The target is RNA polymerase subunit sigma-24 from Paenibacillus, or possibly one domain of it. Its binding site is mostly helical, with aromatic and aliphatic side chains interspersed with charged ones.

Target sequence: MNVKQEVKKAKKGDHEAFIRLVLEIKLKMYGLAFSILGRDEDCADAIQETILKAYKSLHTLRKPEFFNTWIFRILINECHQVLRNKKRLVPVDNLDEIDKPRPPTDYDAVDIRDAVEQLEEQQQIVIQLFYFQDMPLLAVAELLGITENAVKGRLFRARRQLLQILGDTPERKVAHESK

The starting design is a 73-residue minibinder: MEEKLIKFIYKKYGAKFKKAALLILKYGIKKNEPPFSENSEEYDKLLEKEKKEVRKLKKKFIKEGVKEYLKEQ

Backbone model:
Amino acid sequence: MNVKQEVKKAKKGDHEAFIRLVLEIKLKMYGLAFSILGRDEDCADAIQETILKAYKSLHTLRKPEFFNTWIFRILINECHQVLRNKKRLVPVDNLDEIDKPRPPTDYDAVDIRDAVEQLEEQQQIVIQLFYFQDMPLLAVAELLGITENAVKGRLFRARRQLLQILGDTPERKVAHESK
Amino acid sequence: MEEKLIKFIYKKYGAKFKKAALLILKYGIKKNEPPFSENSEEYDKLLEKEKKEVRKLKKKFIKEGVKEYLKEQ
């Protein structure tokens, strides 16, 4: 498929060209969305909204060859909107389970997924793109519209925060003092 | 077919992959806890090493997922 030619057709109102573009990358969109959201239902919602927004704003894409990067940026924003909405509504959305007991424990294994969720949104995004999607720094920078140094800086701060969140396990003290 | 395979792999191994990749990151952070700047060559080499390890892990989970999917066909 020639993405540049298909985007030009889609910008002229060819709905089938837009559908072909989306279908070509749908599986990559699912992989990215699932890395962020972790639930199939949330992924479907984020992807559907992404496709709708991309269709409505296709005219703003000045360089057709950047279609894939452009639509993935929309998807990332949608995924984080889903996460923000869930956090804002959690006490209300769990009405049937509001009284469900969940005893807190000091050493509930910090789920690695929970550790990433405690990071600032911008830090979560760079962890997902750089490590889980295996994107080069340049590609992450272009996708987020920031410099490579800014990506590295966000990764640096994310790593320090993860160290603090994950640093409560007793095994590290034993390894440090071994002879 | 390809879509079903990819969804199967992510649903079955996605959370496990993220946990294992984060453990790689955690141990890299702890092992290299000495202070270095975000603009240092040491930091650049650390990021590349960790990324390579995560890439190997992802390839392993994809291979395992493909094998499991084919057995269920």

All structures and binding effects described here are predicted by computation rather than measured in a laboratory. Each trial mutates the template, meaning the best binder so far, and is compared with it.

Trial 1. What happens with I29S in the binder's first helix and K51A in its second?

Result: The variant scores about level with the template, which stays. Ser29 trades isoleucine's packing against target Arg159 and Leu162 for a hydrogen bond to Arg159. Ala51 still touches target Phe130 but loses lysine's backbone hydrogen bonds and its salt bridge to target Asp134. New salt bridges from binder Lys30 and Glu38 may compensate.

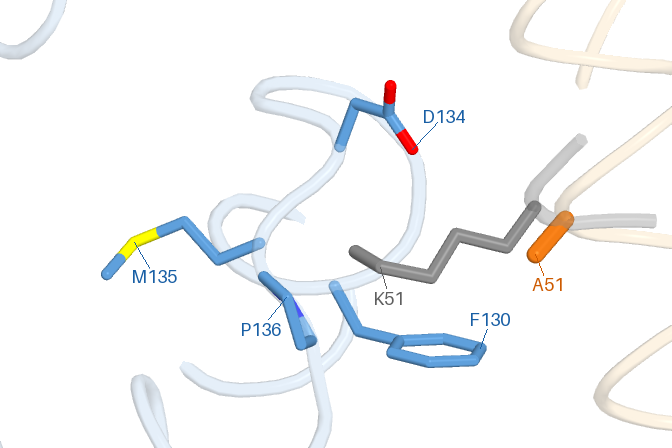
K51A is shown with the old side chain in gray, the new in orange, and target Phe130, Asp134, Met135 and Pro136 in blue. Dashes in these pictures mark polar contacts in a single prediction; the description keeps to bonds found in a majority of the models.

Trial 2. How does E50D, in the second helix, affect the design?

Result: It is predicted to bind far worse and is discarded. Glu50 forms a hydrogen bond with target Tyr131 and a salt bridge with target Arg159. Aspartate keeps the charge but is one carbon shorter, so it probably cannot reach both partners. The variant cannot be placed reliably on the target.

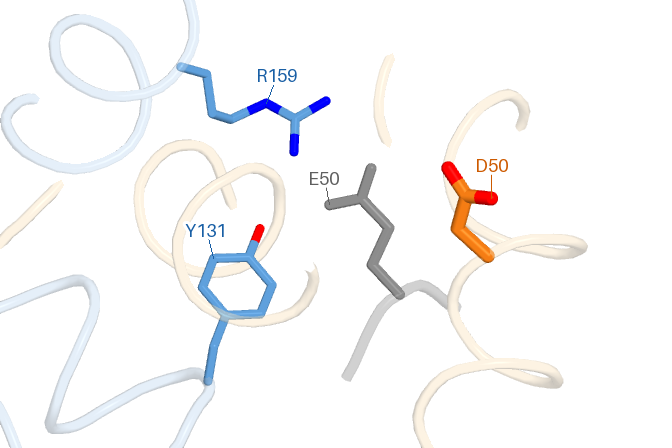
E50D is overlaid on the earlier design's pose, beside target Tyr131 and Arg159.

Trial 3. What do L25P and K26L do in the first helix?

Result: The pair scores below the template and is dropped. Pro25 retains leucine's contacts with target Tyr131 and Arg159, while Leu26 adds target Leu162 and Leu163 to lysine's contact with Leu166. Proline lacks the backbone hydrogen a helix needs, which may outweigh the added packing, though neither mutation is tested alone.

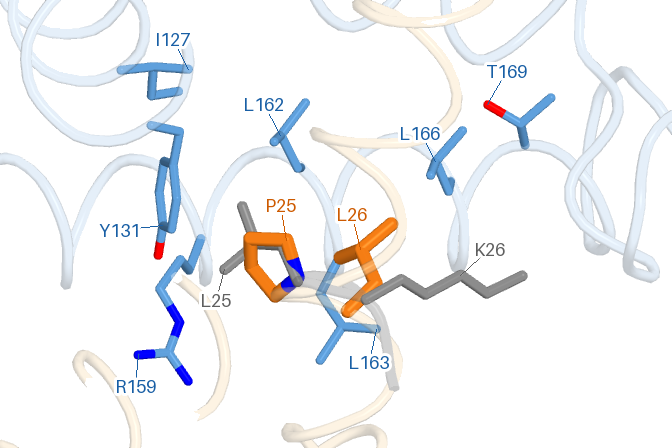
L25P and K26L appear with target Tyr131, Arg159, Leu162, Leu163 and Leu166.

Trial 4. What follows from F36G in the binder's loop and D44P in its second helix?

Result: Predicted binding is far worse, so the template stands. Phe36 only grazes target Phe156, whereas Asp44 forms a salt bridge with target Lys152. The variant has no dependable modelled position. The lost charge, a helical proline or a looser loop could each contribute.

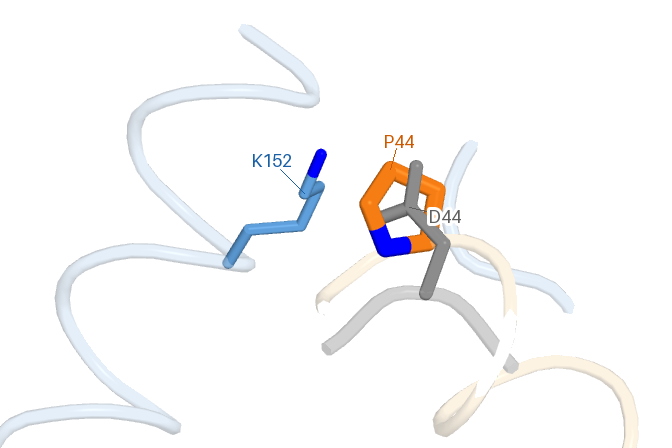
D44P is superimposed on the earlier design's pose, near target Lys152.

Trial 5. How do D44E and K58M, both in the second helix, fare?

Result: This variant is predicted to bind worse and is set aside. Glu44 preserves the salt bridge to target Lys152 and also touches target Leu137. Met58 loses lysine's hydrogen bond to the backbone of target Phe132, and binder Lys18 loses its own to target Ser35. These missing bonds are a plausible cause, but the mutations' effects cannot be separated.

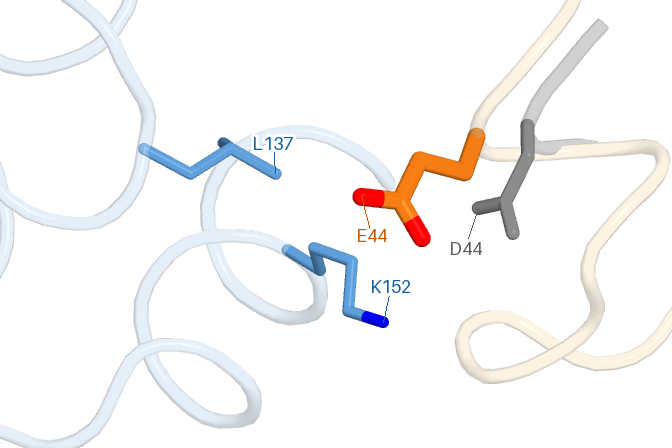
D44E is drawn with target Leu137 and Lys152.

Trial 6. What is the effect of G28P in the first helix?

Result: It scores below the template and is not kept. Gly28 brushes target Arg159, while Pro28 makes no lasting contact. Binder Leu25 and Tyr43 also stop packing against that arginine, perhaps because proline distorts the helix.

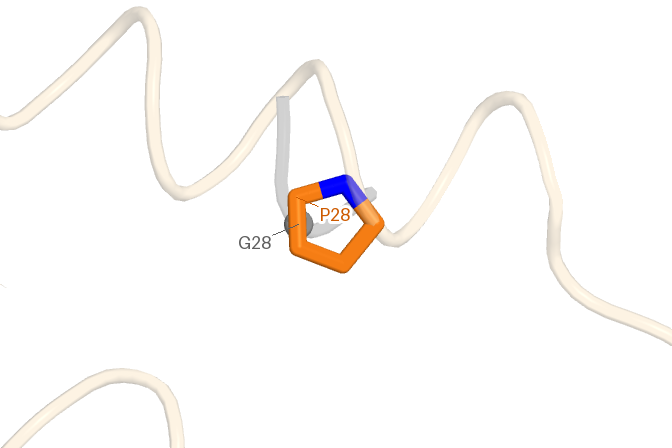
G28P is shown with no target residue near enough to draw.

Trial 7. What does L22H change in the first helix?

Result: Predicted binding is about the same, and leucine stays. Leu22 lies against target Ile112, Val116 and Phe132. Histidine exchanges Val116 for Arg113, and binder Lys26 loses touch with target Leu166. The more polar ring seems to supply enough packing to stand in.

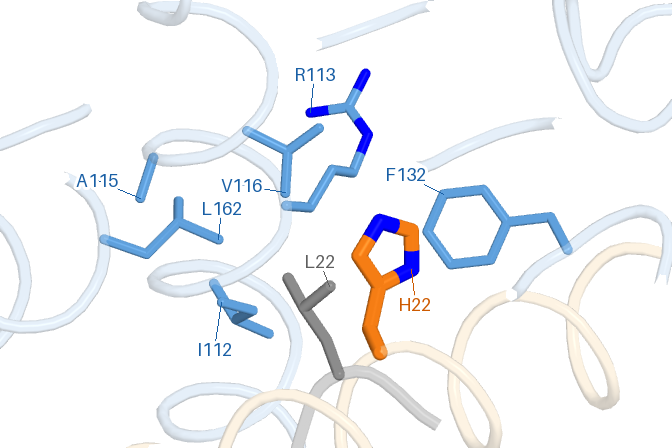
L22H sits among target Ile112, Arg113, Val116 and Phe132.

Trial 8. What happens with K11Q in the first helix and V54I in the second?

Result: The pair is predicted to bind better and becomes the template. Lys11 only skims the target, whereas Gln11 packs against target Phe34 and Asp40 and hydrogen-bonds to the latter. Ile54, like valine, rests on target Tyr131. The new bond or the larger hydrophobic side chain may be responsible, despite some packing lost by binder Leu25 and Tyr43.

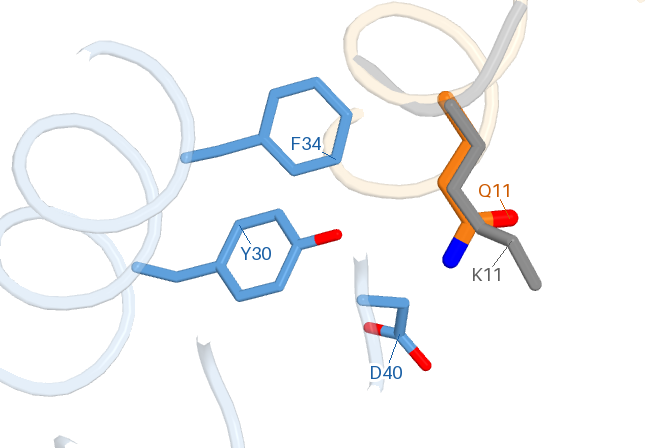
K11Q appears beside target Tyr30, Phe34 and Asp40.

Trial 9. How do I29V in the first helix and Y43F in the second compare with the template?

Result: They score about the same and are not adopted. Val29 keeps target Arg159 and Leu163 and adds Leu162. Phe43 lacks the hydroxyl that bonds to the backbone of target Lys152 and Phe156, but gains packing against Lys152 and Leu155. Broader nonpolar contact may offset the lost bonds.

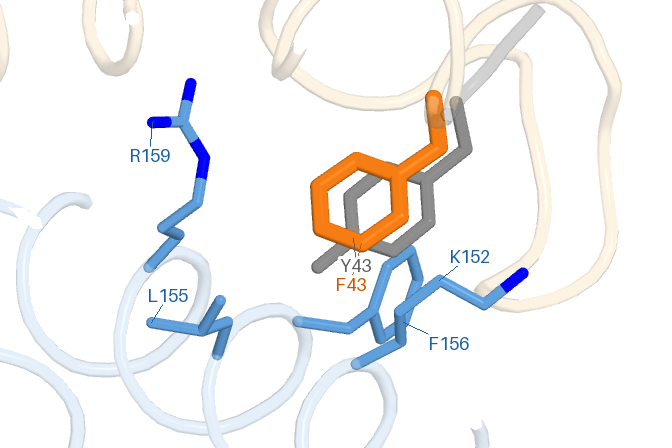
Y43F is shown with target Lys152, Leu155, Phe156 and Arg159.

Trial 10. What does Y10F do in the first helix?

Result: Predicted binding hardly changes, so tyrosine remains. Both rings lie against target Tyr30, Gly31 and Phe34, suggesting that the hydroxyl adds little on this aromatic patch.

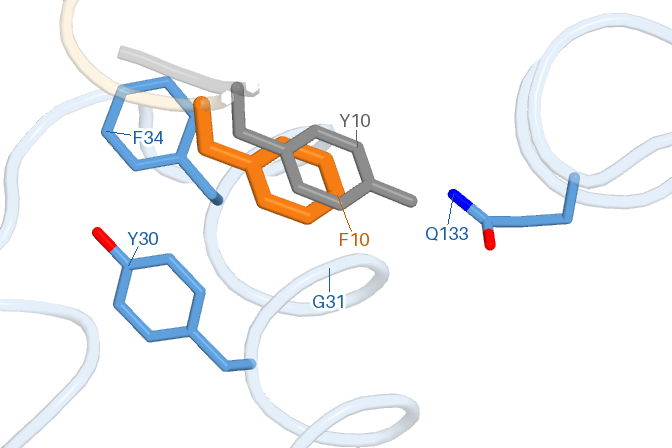
Y10F is drawn near target Tyr30, Gly31 and Phe34.

Trial 11. How does the loop mutation E33Q fare?

Result: It roughly ties with the template and is left out. Glu33 touches target Leu163, while Gln33 has no stable partner. Neither that contact nor the charge appears important.

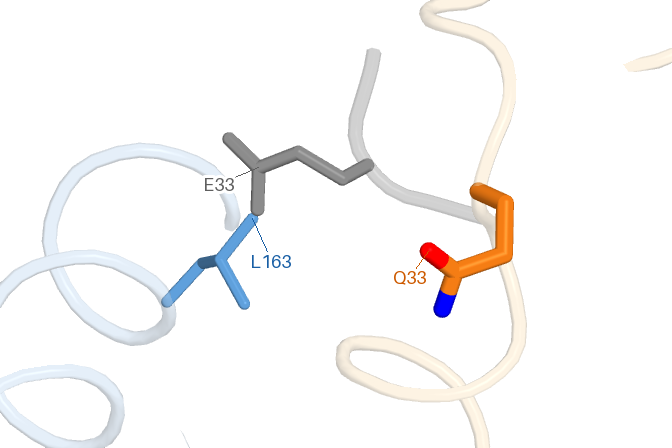
E33Q appears with target Leu163.

Trial 12. What follows from L47I in the second helix?

Result: The design is predicted to bind about equally well, and the template is unchanged. Ile47 keeps leucine's contact with target Phe130 and adds Arg159, while binder Lys51 loses its hydrogen bond to the Phe130 backbone. Gain and loss may cancel.

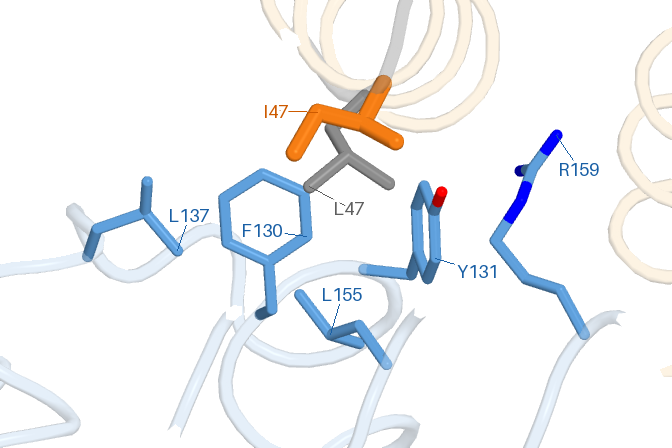
L47I is shown near target Phe130 and Arg159, with the old binder overlaid on the new pose.

Trial 13. What is the effect of A15W in the first helix?

Result: It scores on a par with the template and is not retained. Alanine grazes target Arg113, and tryptophan merely grazes target Arg102. The large ring apparently finds no pocket, and a new salt bridge from binder Lys19 to target Asp106 brings no evident net benefit.

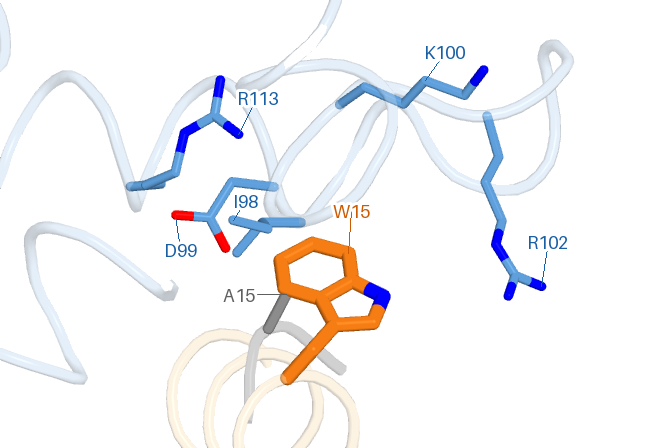
A15W is drawn with target residues including Arg102 and Arg113.

Trial 14. What does L47F do in the second helix?

Result: It is predicted to bind worse, so leucine stays. Phe47 keeps target Phe130 and adds Lys152, Leu155 and Arg159, while binder Leu22 and Glu33 lose contacts elsewhere. The contacts do not clearly explain the decline, though the bulky ring may shift how the binder sits.

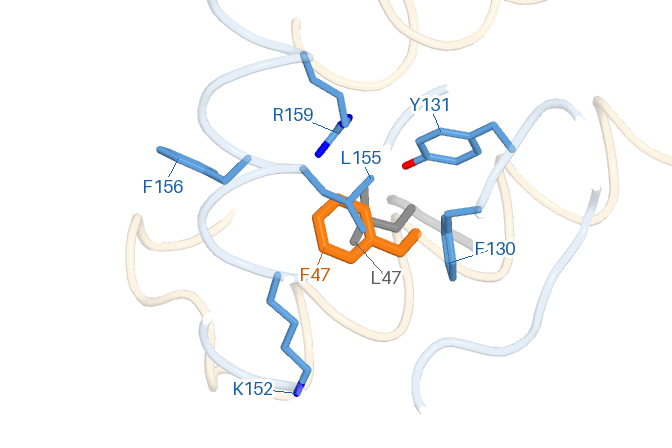
L47F sits among target Phe130, Lys152, Leu155 and Arg159.

Trial 15. How does A15N, in the first helix, affect the design?

Result: It scores above the template and replaces it. Where alanine scarcely reaches the target, Asn15 hydrogen-bonds to the backbone of target Gly38, in a loop. A short amide probably suits this spot better than alanine's methyl or tryptophan's bulk. Binder Tyr43 also regains packing against target Lys152, but that occurs in several neutral trials too, making the new bond the likelier cause.

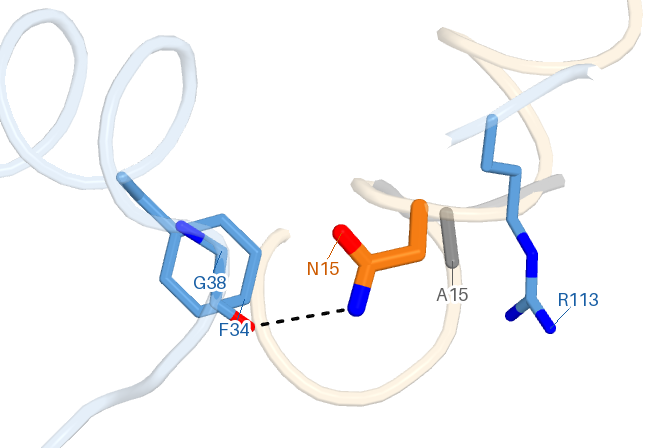
A15N appears with target Phe34, Gly38 and Arg113.

The best design overall carries K11Q, V54I and A15N. It is predicted to bind far better than the start, and its interface is modelled with confidence.

Final sequence: MEEKLIKFIYQKYGNKFKKAALLILKYGIKKNEPPFSENSEEYDKLLEKEKKEIRKLKKKFIKEGVKEYLKEQ

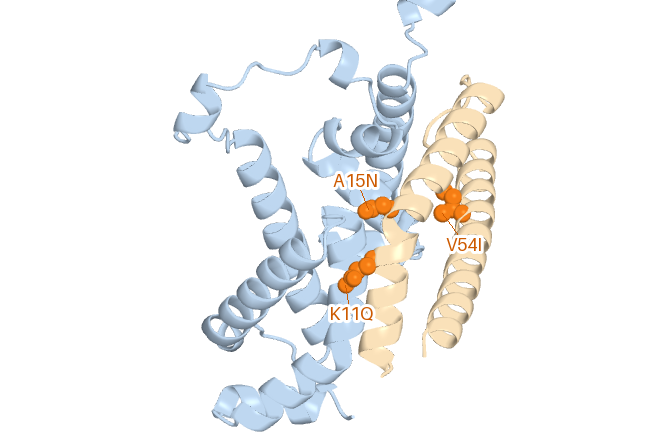
The final complex has the target in pale blue and the binder in pale orange, with the K11Q, A15N and V54I side chains as orange spheres.

For this target, the predictions favor hydrophobic packing bordered by well-placed polar groups. On the binder's first helix, that means an aromatic ring at position 10 against target Tyr30 and Phe34, and nonpolar side chains at 17, 21 and 22 around target Phe132, with histidine tolerated at 22. Asparagine is favored at 15 for its bond to target Gly38. Glutamine at 11, facing target Asp40, and isoleucine at 54, on target Tyr131, are supported as a pair.

On the second helix, the predictions favor glutamate's full reach at 50 toward target Tyr131 and Arg159, and a medium aliphatic side chain at 47 against target Phe130. An aromatic at 43, an acid at 44 and lysine at 58 seem worth keeping, though the evidence comes from paired mutations. The changes to avoid are shortening binder Glu50, putting phenylalanine at 47 and introducing proline into either helix.